Side-chain edits in a minibinder against a putative transcriptional regulator

The target was a putative transcriptional regulatory protein from Eubacteriales, possibly a single domain of it. The binder was a helical miniprotein of 93 residues.

Target sequence: MFSEYQRVNGIFHGMYLLALKQEDLKMAHLLVDKQVELVKCFEMGKYYEAASRLELAKIEKEEDQVIALMKEMLAGVSLINSFYESPLYRHMEFKKPGEKFFEELRKNLLKCFRDEETYGFLKSRLEEIQ

Starting binder sequence: MSELKKIAEEIKKILYEAIEKGKDWEEILILLLNMMDEKGSLAFSIFHRLALFQMKEPKNEKDKEKYKKKLKEKVDEIIDEALKEAILKEEIR

Modelled complex:
């Protein structure tokens, strides 16, 4: 099932990157929306939904949106693989990760969000992220 | 370009060694997370892709080698897709 997700998402994402190169922001937004719809169709959870929107929000320097997406991803860390609770996947066997996995994910996500080259434009607002 | 391919090969060697040592799916994902300081966003991209593919662990010794082979094949596929995406992003910049 997720191989098909990755194949279709790869097409949408490739088209999105082309739209950015052509400076077609209308098309870029449409393709981000399509990637989010695909995530929802596969019931992958809020972490992946927010992750799909983050890059374009960063490129457009939408500070309020970037902060909101970062908070949503951090809140979603413990639920990153909650899709196994969906009826879509009841035929599959999943092992729940231990606490160390979620601790390492959260730690590295915060490191990423506090990278000055990438998110320095947020300045003091990064203090809202915990 | 060759830098991204070099990084991808380094990640591949590390993951292959971990698989041969019997590291499980969760341990491999944690290893990827801890590579981010040295291997950059490519390691994180591979992490997000691989996190979707939990494979059933073997129940007996004769299935262990088959499991390791299948896991390496999945890792190869995911690294290739992450590398293609990373190369496209650099071409746009």
């Amino acid at each position: 099932m997720f191989s098909e997700y990755q194949r279709v998402n790869g097409i949408f994402h490739g088209m999105y990157l082309l739209a950015l190169k052509q400076e077609d922001l209308k098309m870029a937004h449409l393709l981000v929306d399509k990637q989010v719809e695909l995530v929802k169709c596969f019931e992958m959870g809020k972490y992946y939904e927010a992750a799909s929107r983050l890059e374009l929000a960063k490129i457009e320097k939408e500070e309020d949106q970037v902060i909101a997406l970062m908070k949503e991803m951090l809140a979603g860390v413990s639920l990153i693989n909650s899709f196994y609770e969906s009826p879509l996947y009841r035929h599959m066997e999943f092992k729940k990760p231990g606490e160390k996995f979620f601790e390492e994910l959260r730690k590295n996500l915060l490191k990423c969000f506090r990278d000055e080259e990438t998110y320095g434009f947020l300045k003091s607002r990064l203090e809202e992220i915990q | 370009m060759s830098e991204l391919k070099k990084i991808a090969e380094e990640i591949k060697k590390i993951l292959y060694e971990a698989i041969e040592k019997g590291k499980d799916w969760e341990e491999i994902l944690i290893l990827l997370l801890n590579m981010m300081d040295e291997k950059g966003s490519l390691a994180f991209s591979i992490f997000h892709r691989l996190a979707l593919f939990q494979m059933k662990e073997p129940k007996n010794e004769k299935d262990k080698e088959k499991y390791k082979k299948k896991l390496k094949e999945k890792v190869d596929e995911i690294i290739d897709e992450a590398l293609k995406e990373a190369i496209l992003k650099e071409e746009i910049r």

The site comprised several target helices and a loop running from E93 to G98. Initially, binder helix 2 lay along the target from P97 to K111. Helix 3 reached target F2, Q6, Y47, Y48 and L105, while helix 4 met target H13, L17 and K21.

All structures and binding changes came from computer modelling of the interface, and none was measured. Each mutant was built from the best design so far, called the reference, and compared with it. Edited positions always belong to the binder.

Mutant 1. F47L, L52I and E57W were flagged for a large predicted loss of affinity. Binder F47 had rested on target F101 and L105, whereas leucine only grazed L105. I52 exchanged target F2 for Q6, and W57 found no stable partner. Weaker packing against the target's aromatic rings was a plausible cause.

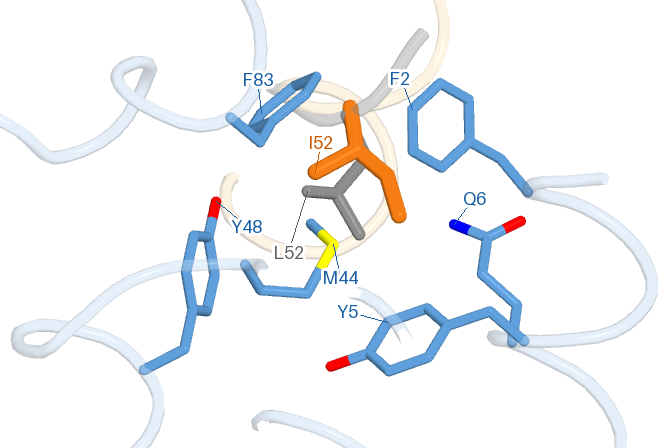
L52I is shown near target F2, Y5, M44 and Y48, with the old side chain gray, the new one orange and target residues blue. Each close-up shows one of several predicted models, with close polar atoms joined by dashes; the discussion ignores those that don't recur across predictions.

Mutant 2. Grafting L52T and I92T onto the reference loosened its predicted grip. T52 hydrogen-bonded to target Q6 but gave up F2 and Y5, and T92 kept target K21 but lost L17. Both threonines were probably too small and polar for these greasy surfaces.

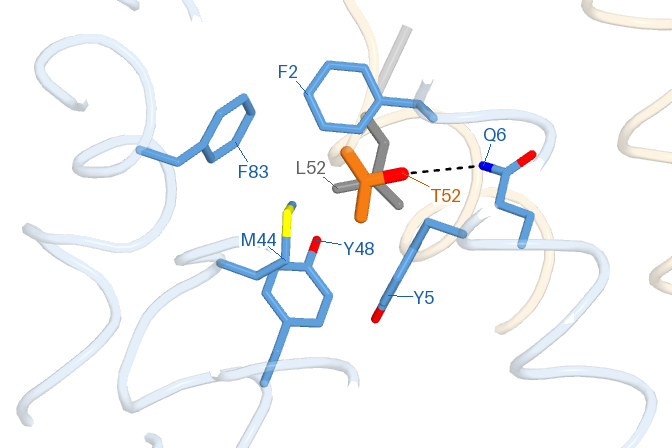
L52T is shown with target F2, Y5, Q6, M44 and Y48.

Mutant 3. E26L, A51D and F53P amounted to a major downgrade in predicted binding. Leucine could not make the hydrogen bond from binder E26 to the target G98 backbone. D51 bonded to target Q6, while P53 left target S3 and Q6 for M92 and F94. Proline may also have distorted the end of helix 3.

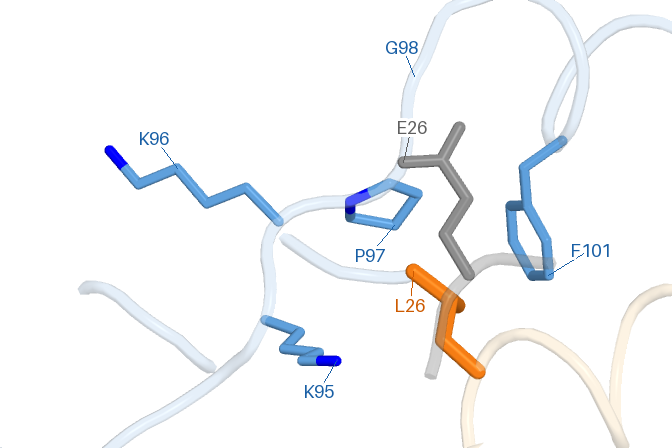
E26L is shown with target K95, P97, G98 and F101.

Mutant 4. With H48I, E57Q and I92E, the complex was expected to form far less readily. No reliable pose emerged, so the new contacts were unknown. Isoleucine could not have reproduced the side-chain hydrogen bond from binder H48 to target Y47, and glutamate put a charge where I92 had packed on target L17 and K21.

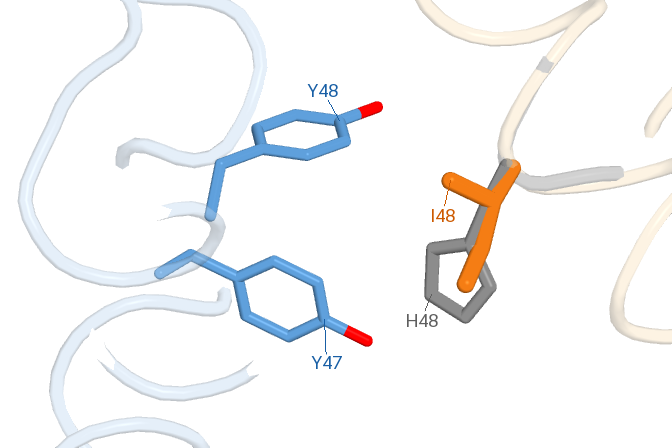
H48I, laid onto the reference's pose, is shown with target Y47 and Y48.

Mutant 5. F44L and H48T appeared to impair modelled binding severely. Binder F44 had covered target L105 and L109, but leucine merely brushed C112. T48 lost the histidine's hydrogen bonds and packing with target Y47 and Y48, suggesting that a short, branched side chain fitted this tyrosine pair poorly.

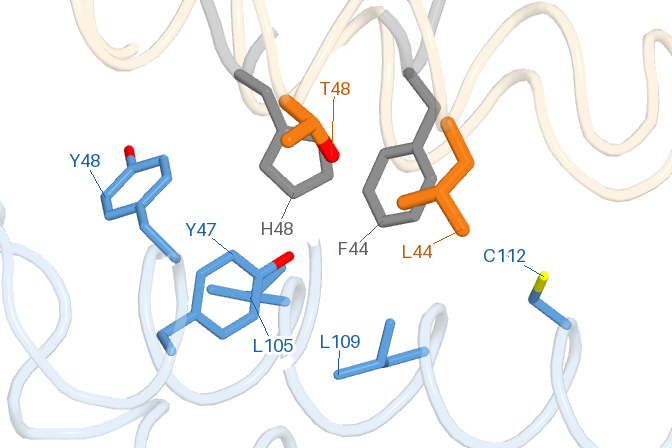
F44L and H48T are shown with target Y47, Y48, L105, L109 and C112.

Mutant 6. When introduced into the binder, H48M and F53L greatly weakened predicted binding. M48 still packed on both target tyrosines but hydrogen-bonded to neither. L53 held none of the phenylalanine's contacts with target F2, S3 and Q6. Nonpolar bulk apparently could not replace both ring side chains.

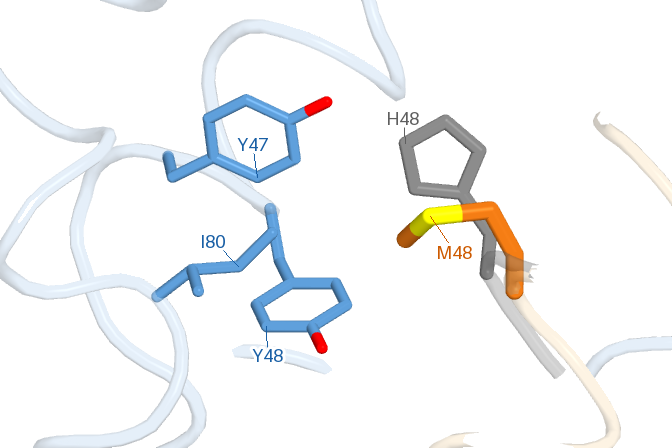
H48M is shown with target Y47, Y48 and I80.

Mutant 7. E26L, D37E and L52F drew a flag for a large predicted drop in affinity. L26 again lacked the bond to target G98, while E37 preserved the salt bridge to target K111. F52 traded target Y48 for F83, and binder R49 lost its backbone bond to target Q6, perhaps because the larger ring shifted helix 3.

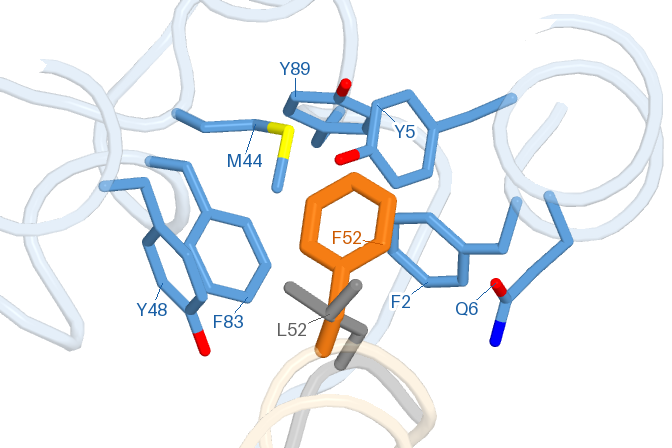
L52F is shown with target F2, Y5, M44, Y48 and F83.

Mutant 8. Grafting F53Y and I92L onto the reference tightened its predicted grip. Tyrosine kept a ring against target F2 and Q6 and added hydrogen bonds to the backbone of F2 and S3, a natural role for its hydroxyl. L92 retained target L17 and K21 and also reached L18. Either edit could have contributed, and this mutant became the reference.

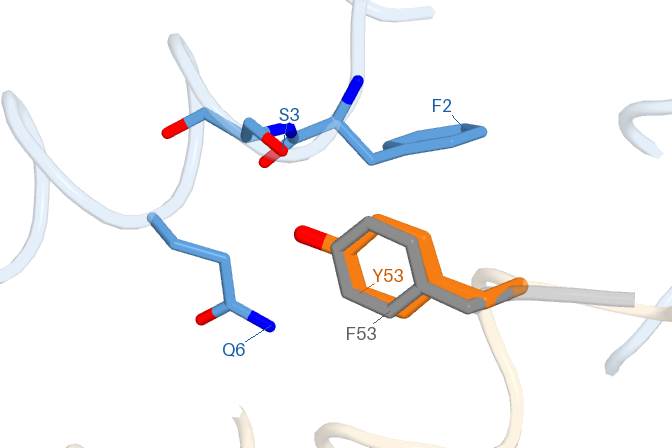
F53Y is shown with target F2, S3 and Q6.

Mutant 9. R49M, Q54G and E91A together represented an upgrade in predicted binding. G54 gave up glutamine's packing on target F94 and K95 but used its own backbone to bond to target Y84 and the K95 backbone. Glycine's small size and flexibility probably allowed this close approach, and binder W25 and E26 also engaged target K95. M49 lost arginine's bond to target Q6, and position 91 had no lasting partner before or after. All three edits were carried forward.

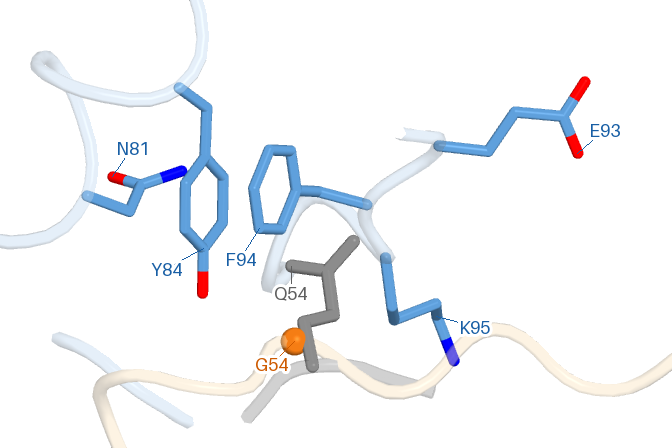
Q54G is shown with target Y84, F94 and K95.

Mutant 10. After E26D, K56R and E85I, the complex was predicted to form less readily. D26 kept its polar links to target K95 and G98 but, being shorter, no longer packed on F101. R56 lay on target F94 and K95 as lysine had. I85 lost the hydrogen bond to target H13, and binder G54 lost its bond to target Y84.

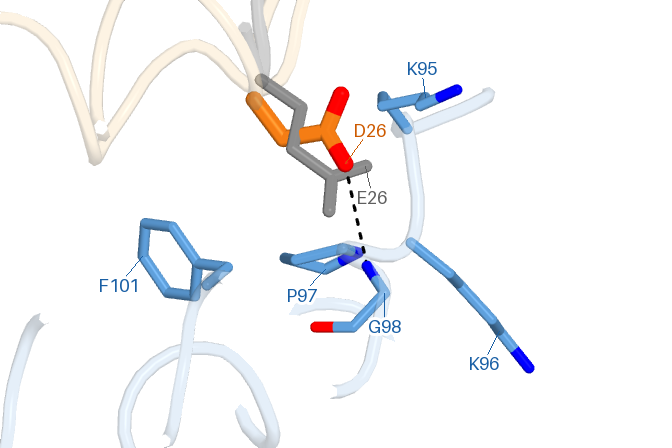
E26D is shown with target K95, P97, G98 and F101.

Mutant 11. Y53L and L88Q appeared to reduce predicted binding sharply. L53 lost the tyrosine's packing on target F2 and its bond to the S3 backbone, only skimming F94. Q88 still lay against target L17, though with a polar tip. As in mutant 6, leucine seemed a poor substitute for a ring at position 53.

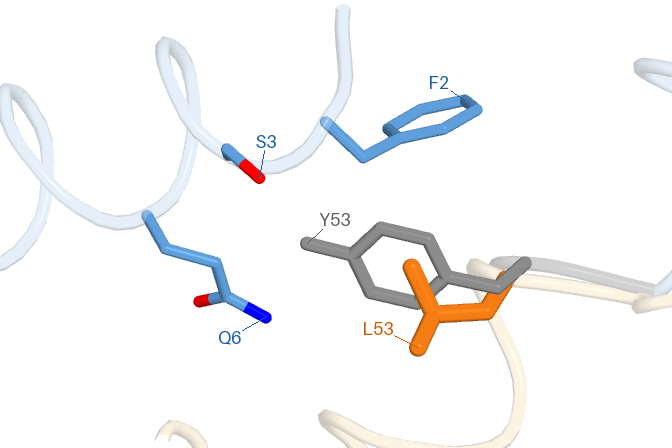
Y53L is shown with target F2, S3 and Q6.

Mutant 12. Once introduced, D37E, M49R and I87L improved modelled binding. The restored R49 regained packing and hydrogen bonds with target Q6, and binder E77 bonded to target S3. E37 lost the salt bridge to target K111, and position 87 made no stable contact before or after. Arginine was thus the likeliest contributor, although it was not tested alone. This mutant became the reference.

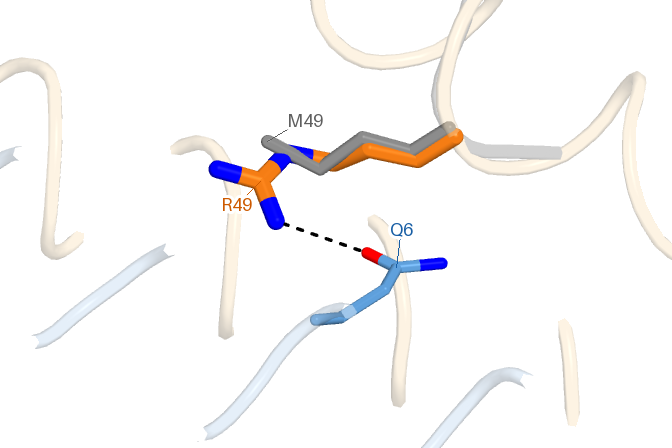
M49R is shown with target Q6.

Mutant 13. L33V, F44L and R93Q registered as making little difference to predicted affinity. V33 kept leucine's contacts with target E104, L105 and N108. L44 only grazed target L109, and Q93 lost a backbone bond to target K21. New contacts from binder N34 to target N108 and binder M36 to target C112 may have compensated. The tolerance of F44L here hinted that H48T had been the costlier edit in mutant 5. The reference was kept.

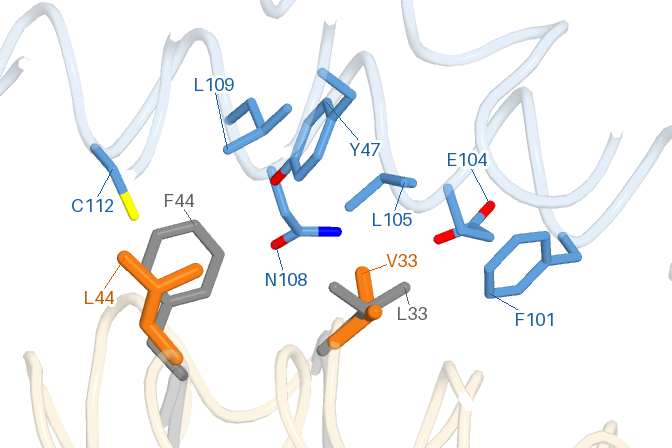
L33V and F44L are shown with target E104, L105, N108 and L109.

Mutant 14. Adding G54F and I78V to the reference slackened its predicted hold. F54 packed on target Y84, P97 and F101 but lost both of glycine's backbone bonds, and binder W25 came away from target K95 and P97. V78 lost only a marginal contact with target Q6. The new ring probably crowded the close fit against the target loop.

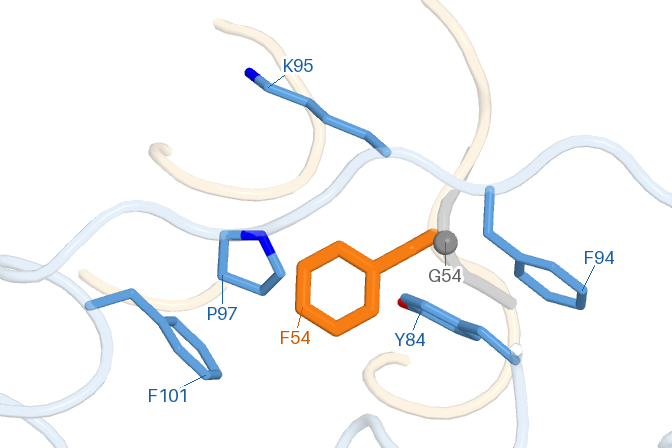
G54F is shown with target Y84, K95, P97 and F101.

Mutant 15. E26H, L33Y and K56Y constituted a steep downgrade in expected binding. The complex could not be modelled with confidence, leaving the cause uncertain. The edits removed the charges that had paired binder E26 with target K95 and binder K56 with target E93. They also put a bulky ring where L33 had fitted against target E104, L105 and N108.

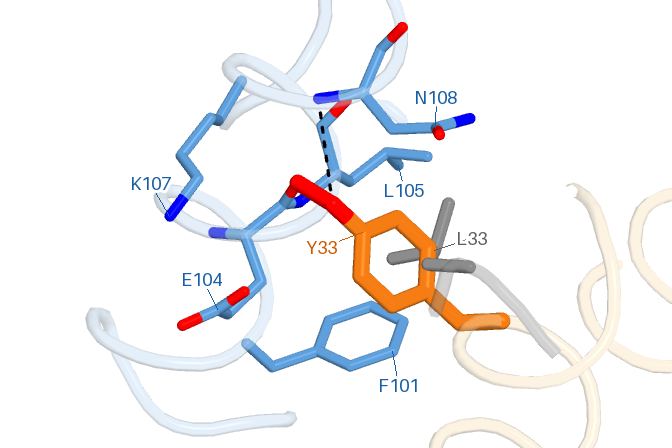
L33Y is shown with target E104, L105 and N108.

Mutant 16. With H48N, A51V and E85S, the complex was expected to form about as readily as before. N48 preserved the hydrogen bonds to target Y47 and Y48, suggesting that the position needed suitable polar geometry more than a ring. V51 exchanged a backbone bond to target Y84 for packing on I80 and F101. S85 lost the bond to target H13 without an evident net penalty. The reference was unchanged.

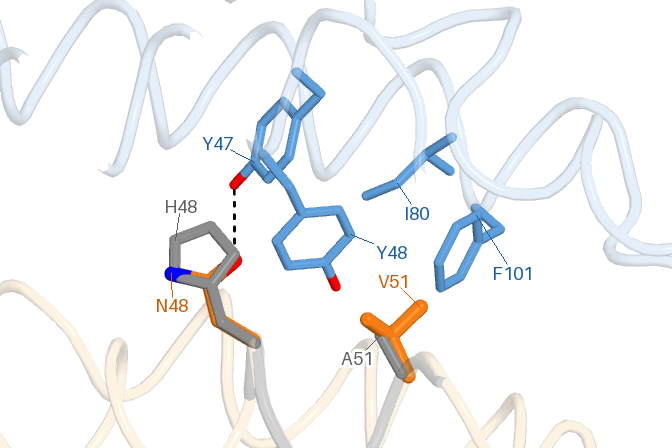
H48N and A51V are shown with target Y47, Y48, I80 and F101.

Mutant 17. E26Q and Y53V appeared to damage predicted binding heavily. Q26 bonded to the target backbone at K95, K96 and G98 but lost the K95 salt bridge and the packing on F101. V53 failed to hold target F2, and binder R49 lost a bond to target Q6. The missing charge and the missing ring were both plausible causes.

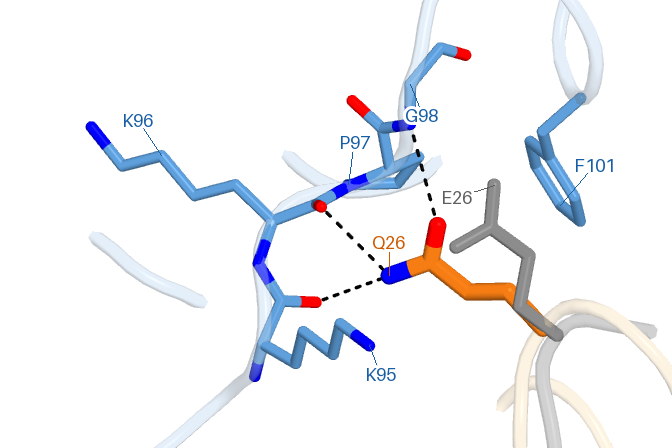
E26Q is shown with target K95, K96, G98 and F101.

Mutant 18. When placed in the binder, W25F, M36S and L88R strongly impaired predicted binding. The smaller F25 lost tryptophan's contacts with target K95 and P97, and S36 scarcely reached target N108. R88 still met target L17 but brought a charge to a hydrophobic partner. The salt bridges to target K95 and E93 also disappeared, consistent with a looser hold on the loop.

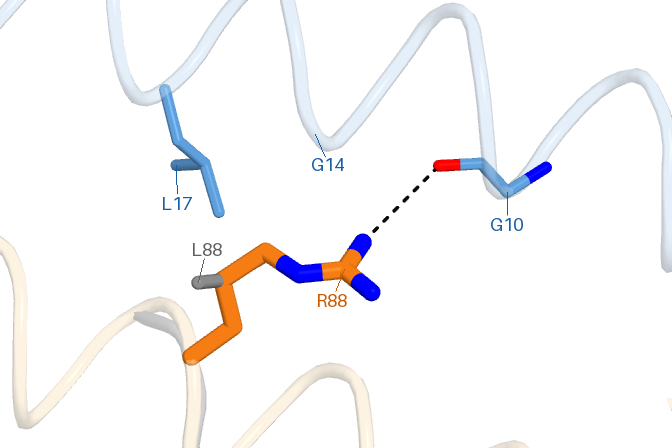
L88R is shown with target G10, G14 and L17.

The best design was mutant 12, which carried D37E, F53Y, Q54G, I87L, E91A and I92L relative to the start. Its interface was modelled with confidence, and its predicted binding was far better than that of the starting binder.

Final binder sequence: MSELKKIAEEIKKILYEAIEKGKDWEEILILLLNMMEEKGSLAFSIFHRLALYGMKEPKNEKDKEKYKKKLKEKVDEIIDEALKEALLKEALR

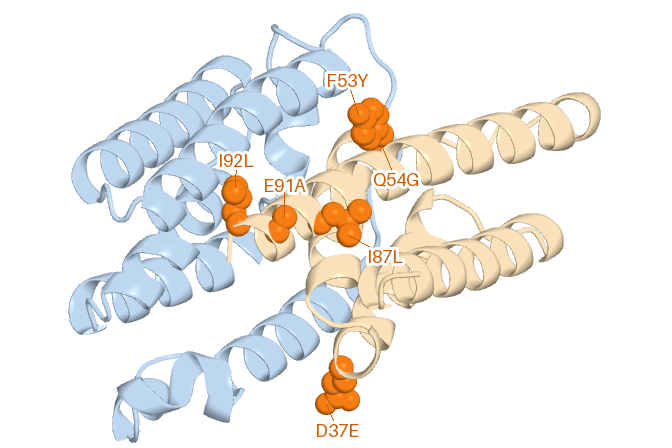
The final complex is shown with the target pale blue, the binder pale orange and the side chains that differ from the start as orange spheres.

Because edits always came in groups, the preferences of single positions remained inferences. On binder helix 3, the predictions favored histidine or asparagine at 48 for bonding to target Y47 and Y48, arginine at 49 for target Q6, leucine at 52 among target F2, Y5, M44 and Y48, and an aromatic ring at 53 against target F2. Along the target loop, they favored binder W25, E26, G54 and K56, which combined packing, backbone bonds and charges complementary to target K95 and E93. Nonpolar side chains suited the remaining patches, with binder F47 on target F101 and L105, leucine or valine at 33 on target L105, and leucines at 88 and 92 on target L17. Positions 37, 44 and 85 seemed more forgiving.

The predictions disfavored nonpolar or branched replacements at 48, reshaping L52, removing the ring at 53, adding bulk at 54, replacing E26, and placing polar or charged side chains against target L17.